The target was a DUF2849 domain-containing protein from Acetobacteraceae.

Target sequence: MKRPVRLSSGEKLVLTANRLLDGRIVWWGTGGSWEPRLAKALLLDPDGAEQVLEEAQKTSQRDGVVGIYEVAVRDTTPAEPVTVREKIRAHGPTVHPQFAVETEQ

Starting nanobody, numbered sequentially rather than by an antibody scheme: QVQLQESGGGLVQPGGSLRLSCAASGFTSSNSVMSWVRQAPGEGREWVSSISISDGQLYYADSVKGRFTIARDNVKNTLYLLMDSLKSDDTAVYYCAKLVLGFPYEGDKYWGQGTQVTVSS

Co-folded model of the target and the binder:
Amino acid sequence: MKRPVRLSSGEKLVLTANRLLDGRIVWWGTGGSWEPRLAKALLLDPDGAEQVLEEAQKTSQRDGVVGIYEVAVRDTTPAEPVTVREKIRAHGPTVHPQFAVETEQ
Amino acid sequence: QVQLQESGGGLVQPGGSLRLSCAASGFTSSNSVMSWVRQAPGEGREWVSSISISDGQLYYADSVKGRFTIARDNVKNTLYLLMDSLKSDDTAVYYCAKLVLGFPYEGDKYWGQGTQVTVSS
């Protein structure tokens, strides 16, 4: 059982994973498919997010994805991840590669 | 640096079996996935099967489920694909791949050189 993510006002959740074919970072979209861009991700309220996460996990083999988890985002246009770690994940062309432990701000 | 080398491909009749091997060396991370990906002549790459190193979870494409088995020998650091009930559609170059997860950006993905599997009557 997953504990609720603690969200501030104006925050939503999105789901992210890595694609098995090529390792690409993908986001659970409104059509029940994985999208390459955060801008196409389904924004979830905390109340419904656990059910959507469970559904996405059940289909992960069919969808060819691994490592599904929730990310907090600001409900803006475009949606923006709250933490530095997840901002780096969402915005792509990153400084590559650091195989050391993650660095916090 | 990660090095992957496939072997075990060959010519086989429909209904036959093959075992592919992928010897892996170099950097190891528990948060990684090892995969088989194939490419038929004139086609894009098609994901076949994967194993998650951290929890041993197995993944199969629908086209191979029930016929192929992925396995890993942790001691030898070798990935296997046991292919049974082979069909002409399975003809392809089979690649071993390793994806390192756990970074906020796309992790490194490493590929072998591929081994040819040909299913022909």

All structures and binding outcomes here were predicted by computer, and none was measured.

Step 1 made the change Leu101Ser in the binder's CDR3, and the variant underperformed the start in silico. Leu101 had rested against target Asn18, whereas the serine variant could not be placed reliably. A small polar side chain probably could not replace the leucine's packing surface. The start remained the working design.

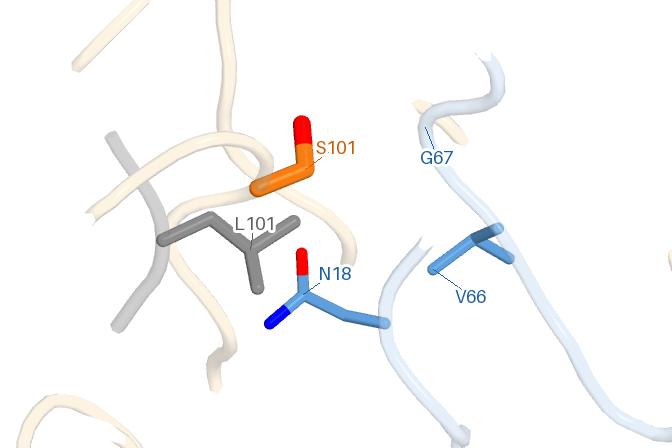
Leu101Ser, with the old side chain in gray, the new one in orange, and target Asn18, Val66 and Gly67 in blue. Only one of the repeated predictions is pictured each time, with dashes for its possible hydrogen bonds; some don't hold up in repeat predictions, and the text doesn't count them.

Step 2, Phe103Ile/Pro104Leu in CDR3, came out about level with the working design and was not kept. Isoleucine only grazed target Arg89, as phenylalanine had, while position 104 moved from target Ile88 to Arg85. One packing contact seemed to have been traded for another of similar worth.

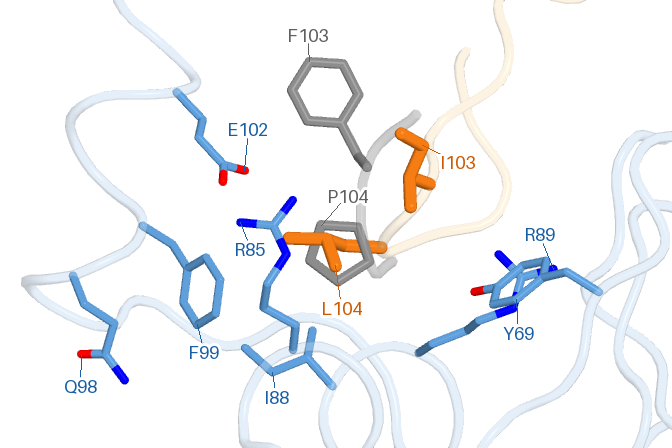
Phe103Ile/Pro104Leu, with target residues including Tyr69, Arg85, Ile88 and Arg89.

With Lys109Met in CDR3, step 3 outperformed the working design in silico and replaced it. The lysine had hydrogen-bonded to the backbone of target Leu20 and Leu21 and lain against Asp22. Methionine gave up those bonds but packed against both Asp22 and Gly23, and binder framework residue Trp47 reached target Gly64. An uncharged chain may have suited this loop because stripping water from a lysine can cost more than its hydrogen bonds repay.

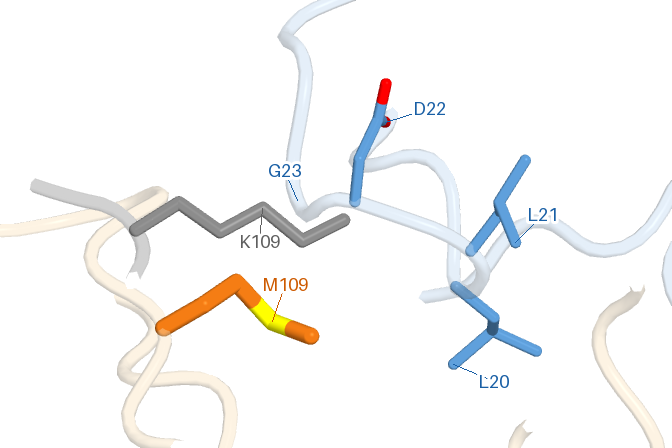
Lys109Met beside target Leu20, Leu21, Asp22 and Gly23.

Tyr105His, the CDR3 change of step 4, made no appreciable difference and was left behind. Neither ring held a lasting contact with the target in this background, which may explain the tolerance. Binder Met109 lost its contact with target Gly23 at no evident cost.

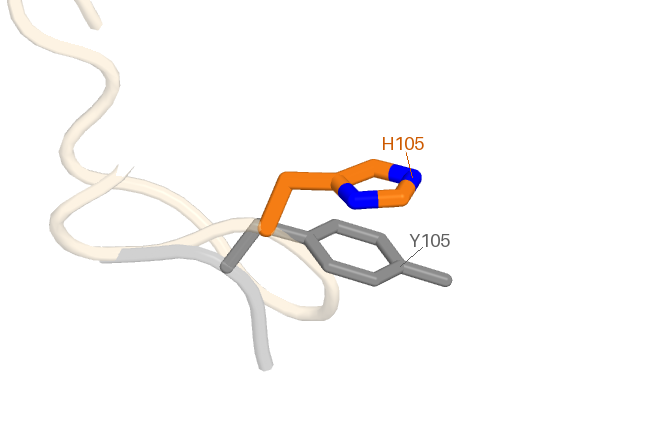
Tyr105His, with the old binder laid onto the new pose and no target residue near enough to draw.

Step 5 combined CDR2 and CDR3 changes in Ser52Glu/Glu106Asp, which outperformed the working design in silico. Ser52 had lacked a steady partner, but Glu52 lay against target Val66, a contact that binder Val33 and Tyr59 gave up. Glu106 had touched target Ile25 and formed a salt bridge with Arg89; the shorter aspartate instead packed against Arg24 and Ile25 and hydrogen-bonded to the Ile25 backbone.

Elsewhere, binder Val33 and Leu99 met target Leu20, and binder Val37 met target Leu21, while binder Tyr60 lost a backbone hydrogen bond to target Gln61. Better seating around the two target leucines plausibly helped, though neither change could be credited alone. Both were carried forward.

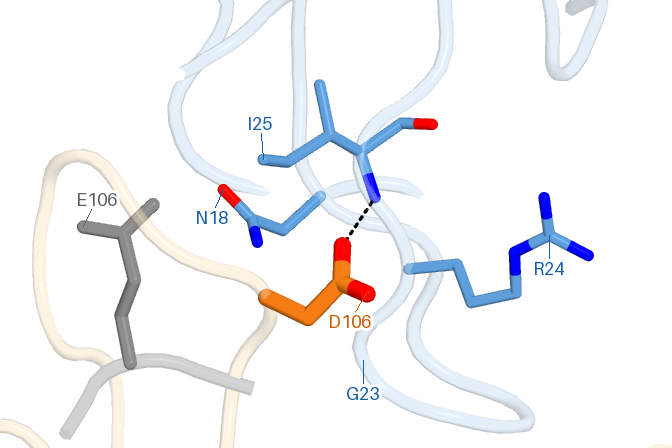
Glu106Asp near target Asn18, Gly23, Arg24 and Ile25, with the old binder laid onto the new pose.

In step 6, the CDR3 variant Gly107Leu underperformed in silico and was dropped. Gly107 had formed a backbone-to-backbone hydrogen bond with target Gly23, and leucine found no stable contact in its place. Binder Val33 slid from target Leu20 to Val66, and binder Trp47 and Asp62 parted from target Gly64 and Arg62, respectively. Glycine's flexibility and lack of a side chain probably let the two backbones approach.

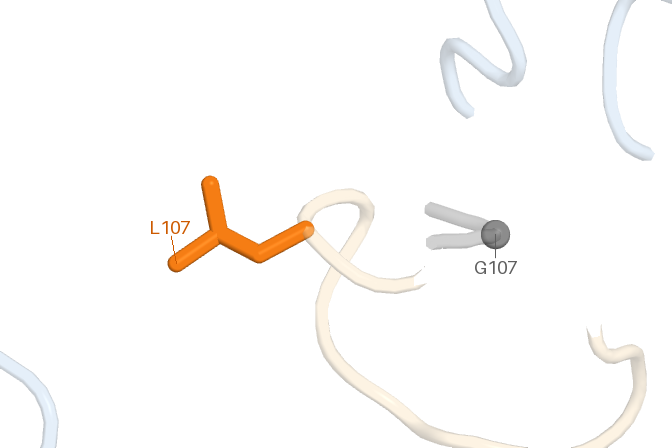
Gly107Leu, with the old binder superimposed on the new pose and no target residue within drawing range.

Step 7 introduced Leu58Asn/Tyr105Ile, in CDR2 and CDR3, and underperformed by a wide margin in silico. In the working design, Leu58 only brushed target Gln61, while Tyr105 now leaned on Ile88 in a target helix. The variant had no dependable pose. Losing the aromatic ring may have mattered, but its effect could not be separated from that of the asparagine, and neither change was kept.

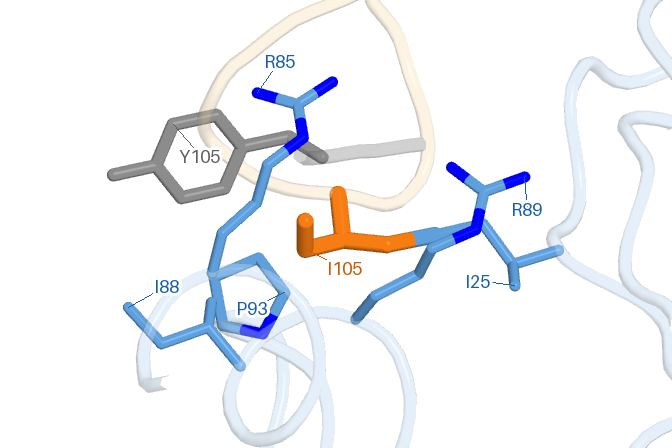
Tyr105Ile with target Ile25, Arg85, Ile88, Arg89 and Pro93.

Asp106Phe in CDR3 roughly matched the working design at step 8. The aspartate's contacts with target Arg24 and Ile25 gave way to ring packing against Ile88 and Arg89 and a backbone hydrogen bond to Asn18. The pose shifted, restoring the bond from binder Tyr60 to target Gln61 but costing contacts at target Leu20, Leu21 and Gly64. This looked like a different arrangement of similar merit, and Asp106 stayed.

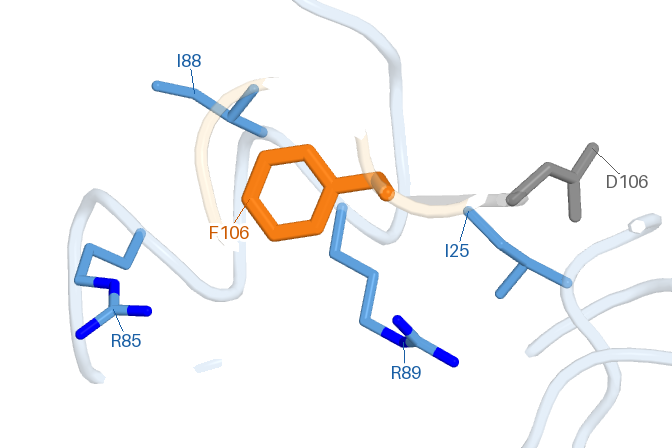
Asp106Phe near target Ile25, Arg85, Ile88 and Arg89, with the old binder laid onto the new pose.

Step 9 tested Gln57His in CDR2, with an essentially unchanged result. Both side chains merely skimmed target Gln61, suggesting a position at the rim of the interface. Binder Tyr59 regained target Val66 without visible benefit, and the working design kept its glutamine.

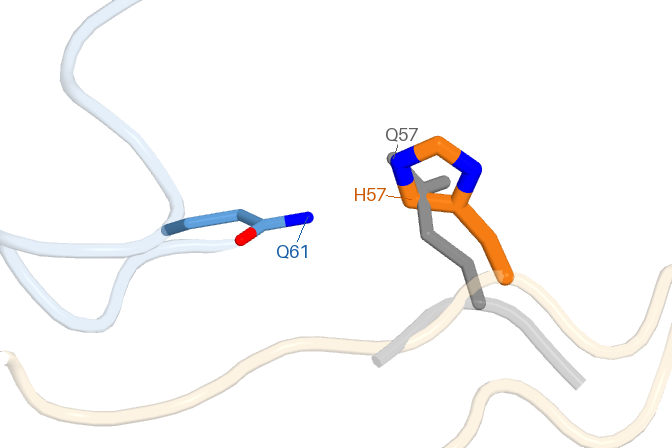
Gln57His beside target Gln61.

The CDR3 pair Phe103Gly/Gly107Leu, in step 10, underperformed in silico and was set aside. Phe103 had lain across target Arg85 and Glu86, and glycine offered only a backbone hydrogen bond to Arg89. Leu107 again lost the bond to target Gly23, and packing around target Leu20 and Leu21 thinned despite some new contacts elsewhere. Since Gly107Leu had been unfavorable alone, the cost of removing the ring remained unclear.

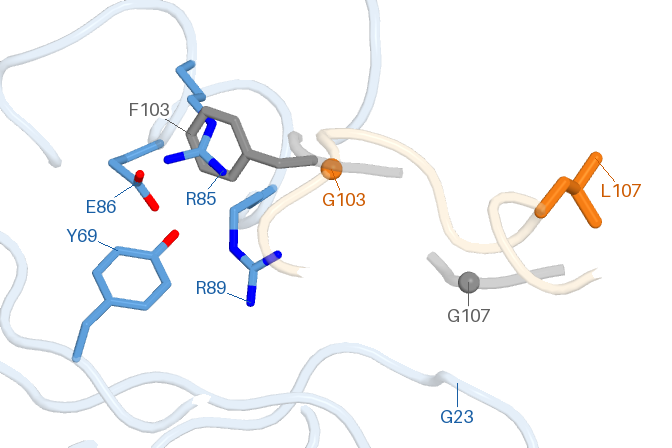
Phe103Gly/Gly107Leu with target Gly23, Tyr69, Arg85, Glu86 and Arg89.

Step 11 changed neighboring CDR2 residues, Leu58His/Tyr59Trp, and underperformed the working design in silico. Tyr59 had spanned target Leu20, Ser60 and Gln61, but tryptophan retained only Gln61, and His58 had no consistent partner. Binder Val37 and Trp47 also came away from target Leu21, although binder Met109 picked it up. The larger ring may have fitted poorly, with the histidine's share unknown. Neither change was adopted.

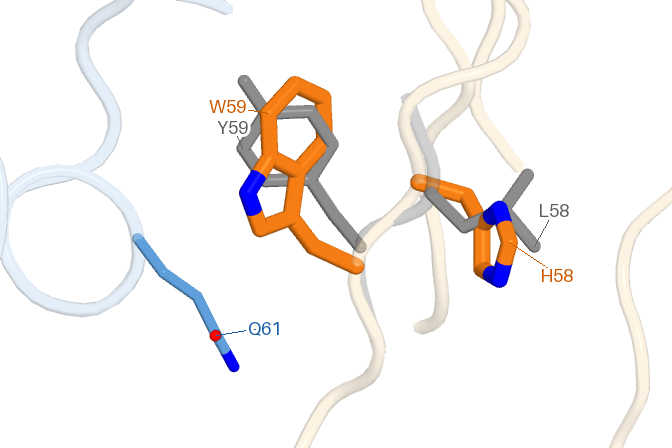
Leu58His/Tyr59Trp beside target Gln61, with the old binder laid onto the new pose.

At step 12, Val33Leu in CDR1 underperformed severely in silico and was discarded. Val33 had sat against target Leu20, and with leucine no trustworthy pose emerged. Both side chains are hydrophobic, so size or shape was the likelier problem: in a snug site, even one added carbon can be too much.

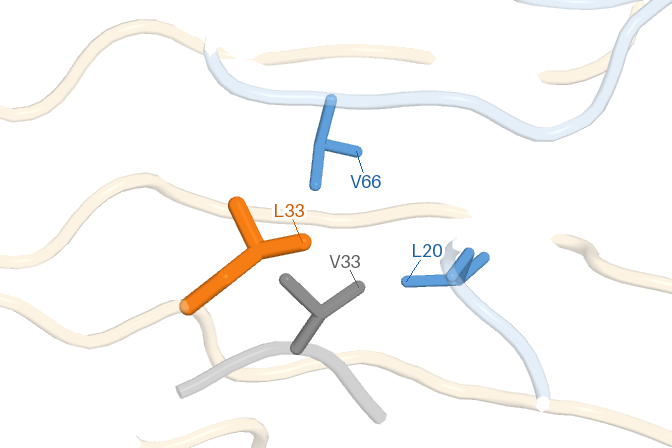
Val33Leu with target Leu20 and Val66.

Step 13, Phe103Glu/Gly107Asn in CDR3, underperformed in silico, leaving the working design as it was. Glutamate lost the ring's contacts with target Arg85 and Glu86 and made no lasting ones of its own. Asn107 hydrogen-bonded to target Asn18, but the backbone bond to Gly23 disappeared, as did the bond from binder Asp106 to target Ile25. This was consistent with a need for glycine at 107, although the lost ring could also have contributed.

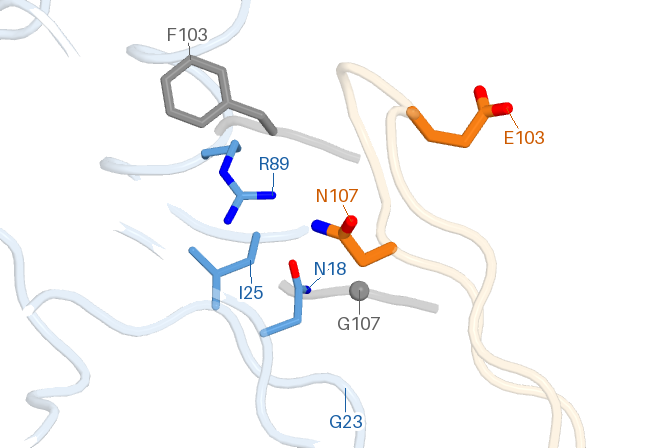
Phe103Glu/Gly107Asn near target Asn18, Gly23, Ile25 and Arg89, with the old binder laid onto the new pose.

Step 14 made the single CDR3 change Phe103Tyr, which outperformed the working design in silico and was carried forward. Tyrosine preserved the packing against target Arg85 and Glu86, extended it to Tyr69, and added a hydrogen bond to Glu86. The two side chains differ only by a hydroxyl, so the gain probably came from adding a polar contact to a ring that was already well placed.

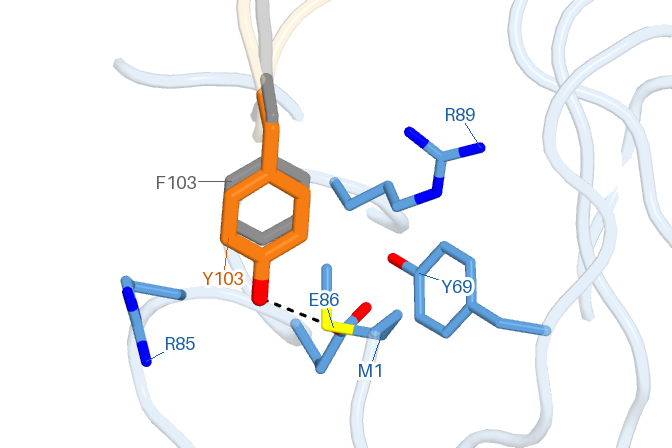
Phe103Tyr with target Met1, Tyr69, Arg85, Glu86 and Arg89.

Ser50Phe/Leu101Glu, spanning CDR2 and CDR3 in step 15, greatly underperformed the new working design in silico and was not retained. Phe50 kept the serine's contact with target Leu20 and added Val66, but Glu101 lost the leucine's hold on target Asn18 and Val66. Binder Trp47 left target Leu21 and Gly64, and binder Glu52 left target Val66. As in step 1, a polar residue seemed ill suited to position 101, though crowding by Phe50 was also possible.

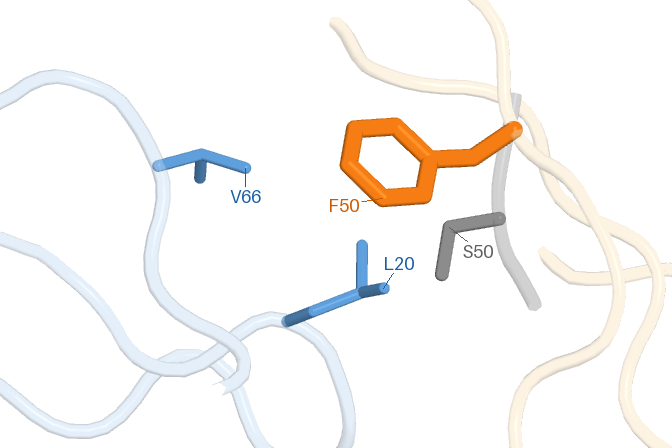
Ser50Phe with target Leu20 and Val66.

In step 16, the CDR2 and CDR3 changes Gln57Asn/Met109Arg underperformed heavily in silico and were rejected. Gln57 had made only glancing contact with target Gln61, and Met109 had rested on target Asp22. The variant could not be positioned with confidence, so there were no new contacts to read. Given the earlier result with lysine, the return of a positive charge at 109 was the likelier cause, despite the nearby aspartate.

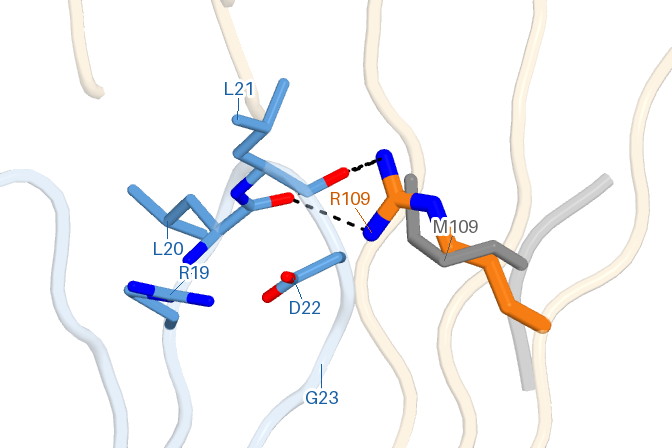
Met109Arg with target Arg19, Leu20, Leu21, Asp22 and Gly23.

Step 17 altered the same two loops with Leu58Ser/Met109Thr and markedly underperformed in silico. Ser58 lost the leucine's faint touch on target Gln61. Thr109 packed against target Leu21 and Asp22 and, like the original lysine, hydrogen-bonded to the backbone of Leu20 and Leu21. Binder Trp111 gained target Leu21, but binder Val37 and Trp47 lost it. The added hydrogen bonds apparently did not make up for the disturbed framework packing, whichever change caused it, and both changes were dropped.

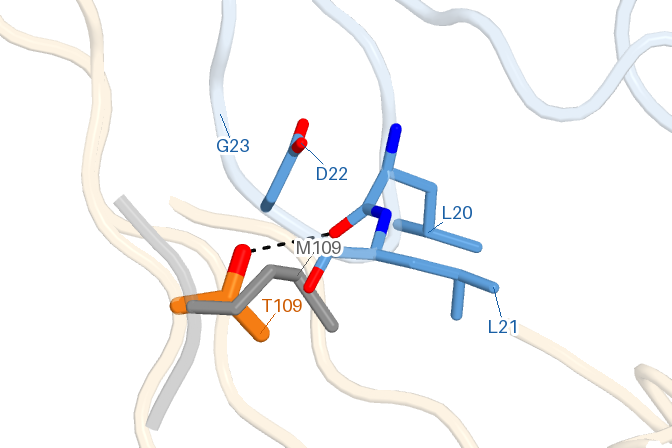
Met109Thr near target Leu20, Leu21, Asp22 and Gly23, with the old binder laid onto the new pose.

With Tyr105Ile/Asp106Phe in CDR3, step 18 underperformed by a large margin in silico and was not kept. Tyr105 had covered target Ile88 and Pro93, whereas isoleucine moved to Arg85 and Arg89, with a backbone hydrogen bond to the latter. Phe106 touched target Ile25, Ile88, Arg89, Gly92 and Pro93 but lacked the aspartate's hydrogen bond. The pose shifted, and binder Val33, Trp47 and Asp62 lost target Leu20, Gly64 and Arg62, respectively. Asp106Phe alone had been neutral in an earlier background, so suspicion fell on Tyr105Ile or the combination.

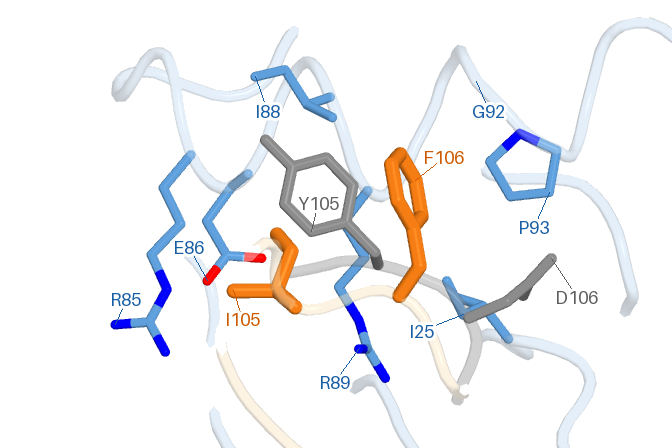
Tyr105Ile/Asp106Phe near target residues including Ile25, Arg85, Ile88, Arg89 and Pro93, with the old binder laid onto the new pose.

The best variant of the series was the working design from step 14, which carried Ser52Glu/Phe103Tyr/Glu106Asp/Lys109Met. It far outperformed the start in silico, and its interface was predicted with moderate confidence.

Final nanobody sequence: QVQLQESGGGLVQPGGSLRLSCAASGFTSSNSVMSWVRQAPGEGREWVSSIEISDGQLYYADSVKGRFTIARDNVKNTLYLLMDSLKSDDTAVYYCAKLVLGYPYDGDMYWGQGTQVTVSS

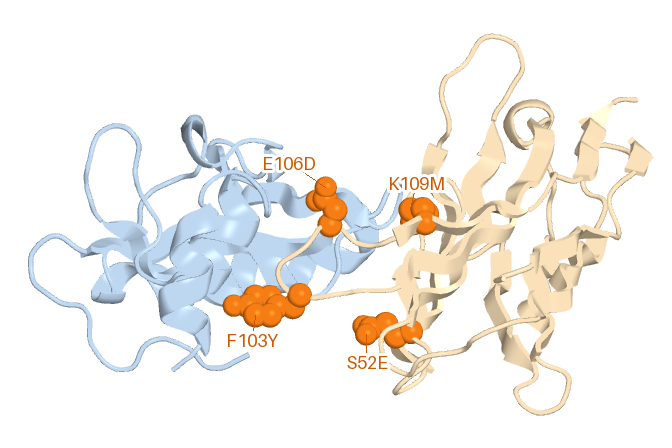
The whole final complex, with the target in pale blue, the binder in pale orange, and side chains that differ from the start as orange spheres.

Taken together, the predictions favored a binder that enclosed target Leu20 and Leu21 with closely fitted, mostly nonpolar side chains, here Val33, Val37, Trp47, Tyr59 and Leu99. Beside that core, they favored leucine at binder position 101 against target Asn18 and Val66, uncharged methionine at 109 against target Asp22, and glycine at 107 for the backbone bond to target Gly23. Along the target helix they preferred aromatic rings, with binder Tyr103 bonding to target Glu86 and binder Tyr105 covering target Ile88 and the nearby Pro93. Binder Glu52 and Asp106 were favored as a pair, although 106 also tolerated phenylalanine in a shifted pose, and the peripheral position 57 accepted histidine.

The clearest binder changes to avoid were leucine at 33 or 107 and serine at 101, each disfavored alone. Larger rings at 50 or 59, polar residues at 58, glutamate at 101, isoleucine at 105, and arginine or threonine at 109 were disfavored only in pairs, so their individual roles were less certain. Overall, the predictions favored new contacts that left the packing around target Leu20 and Leu21 intact.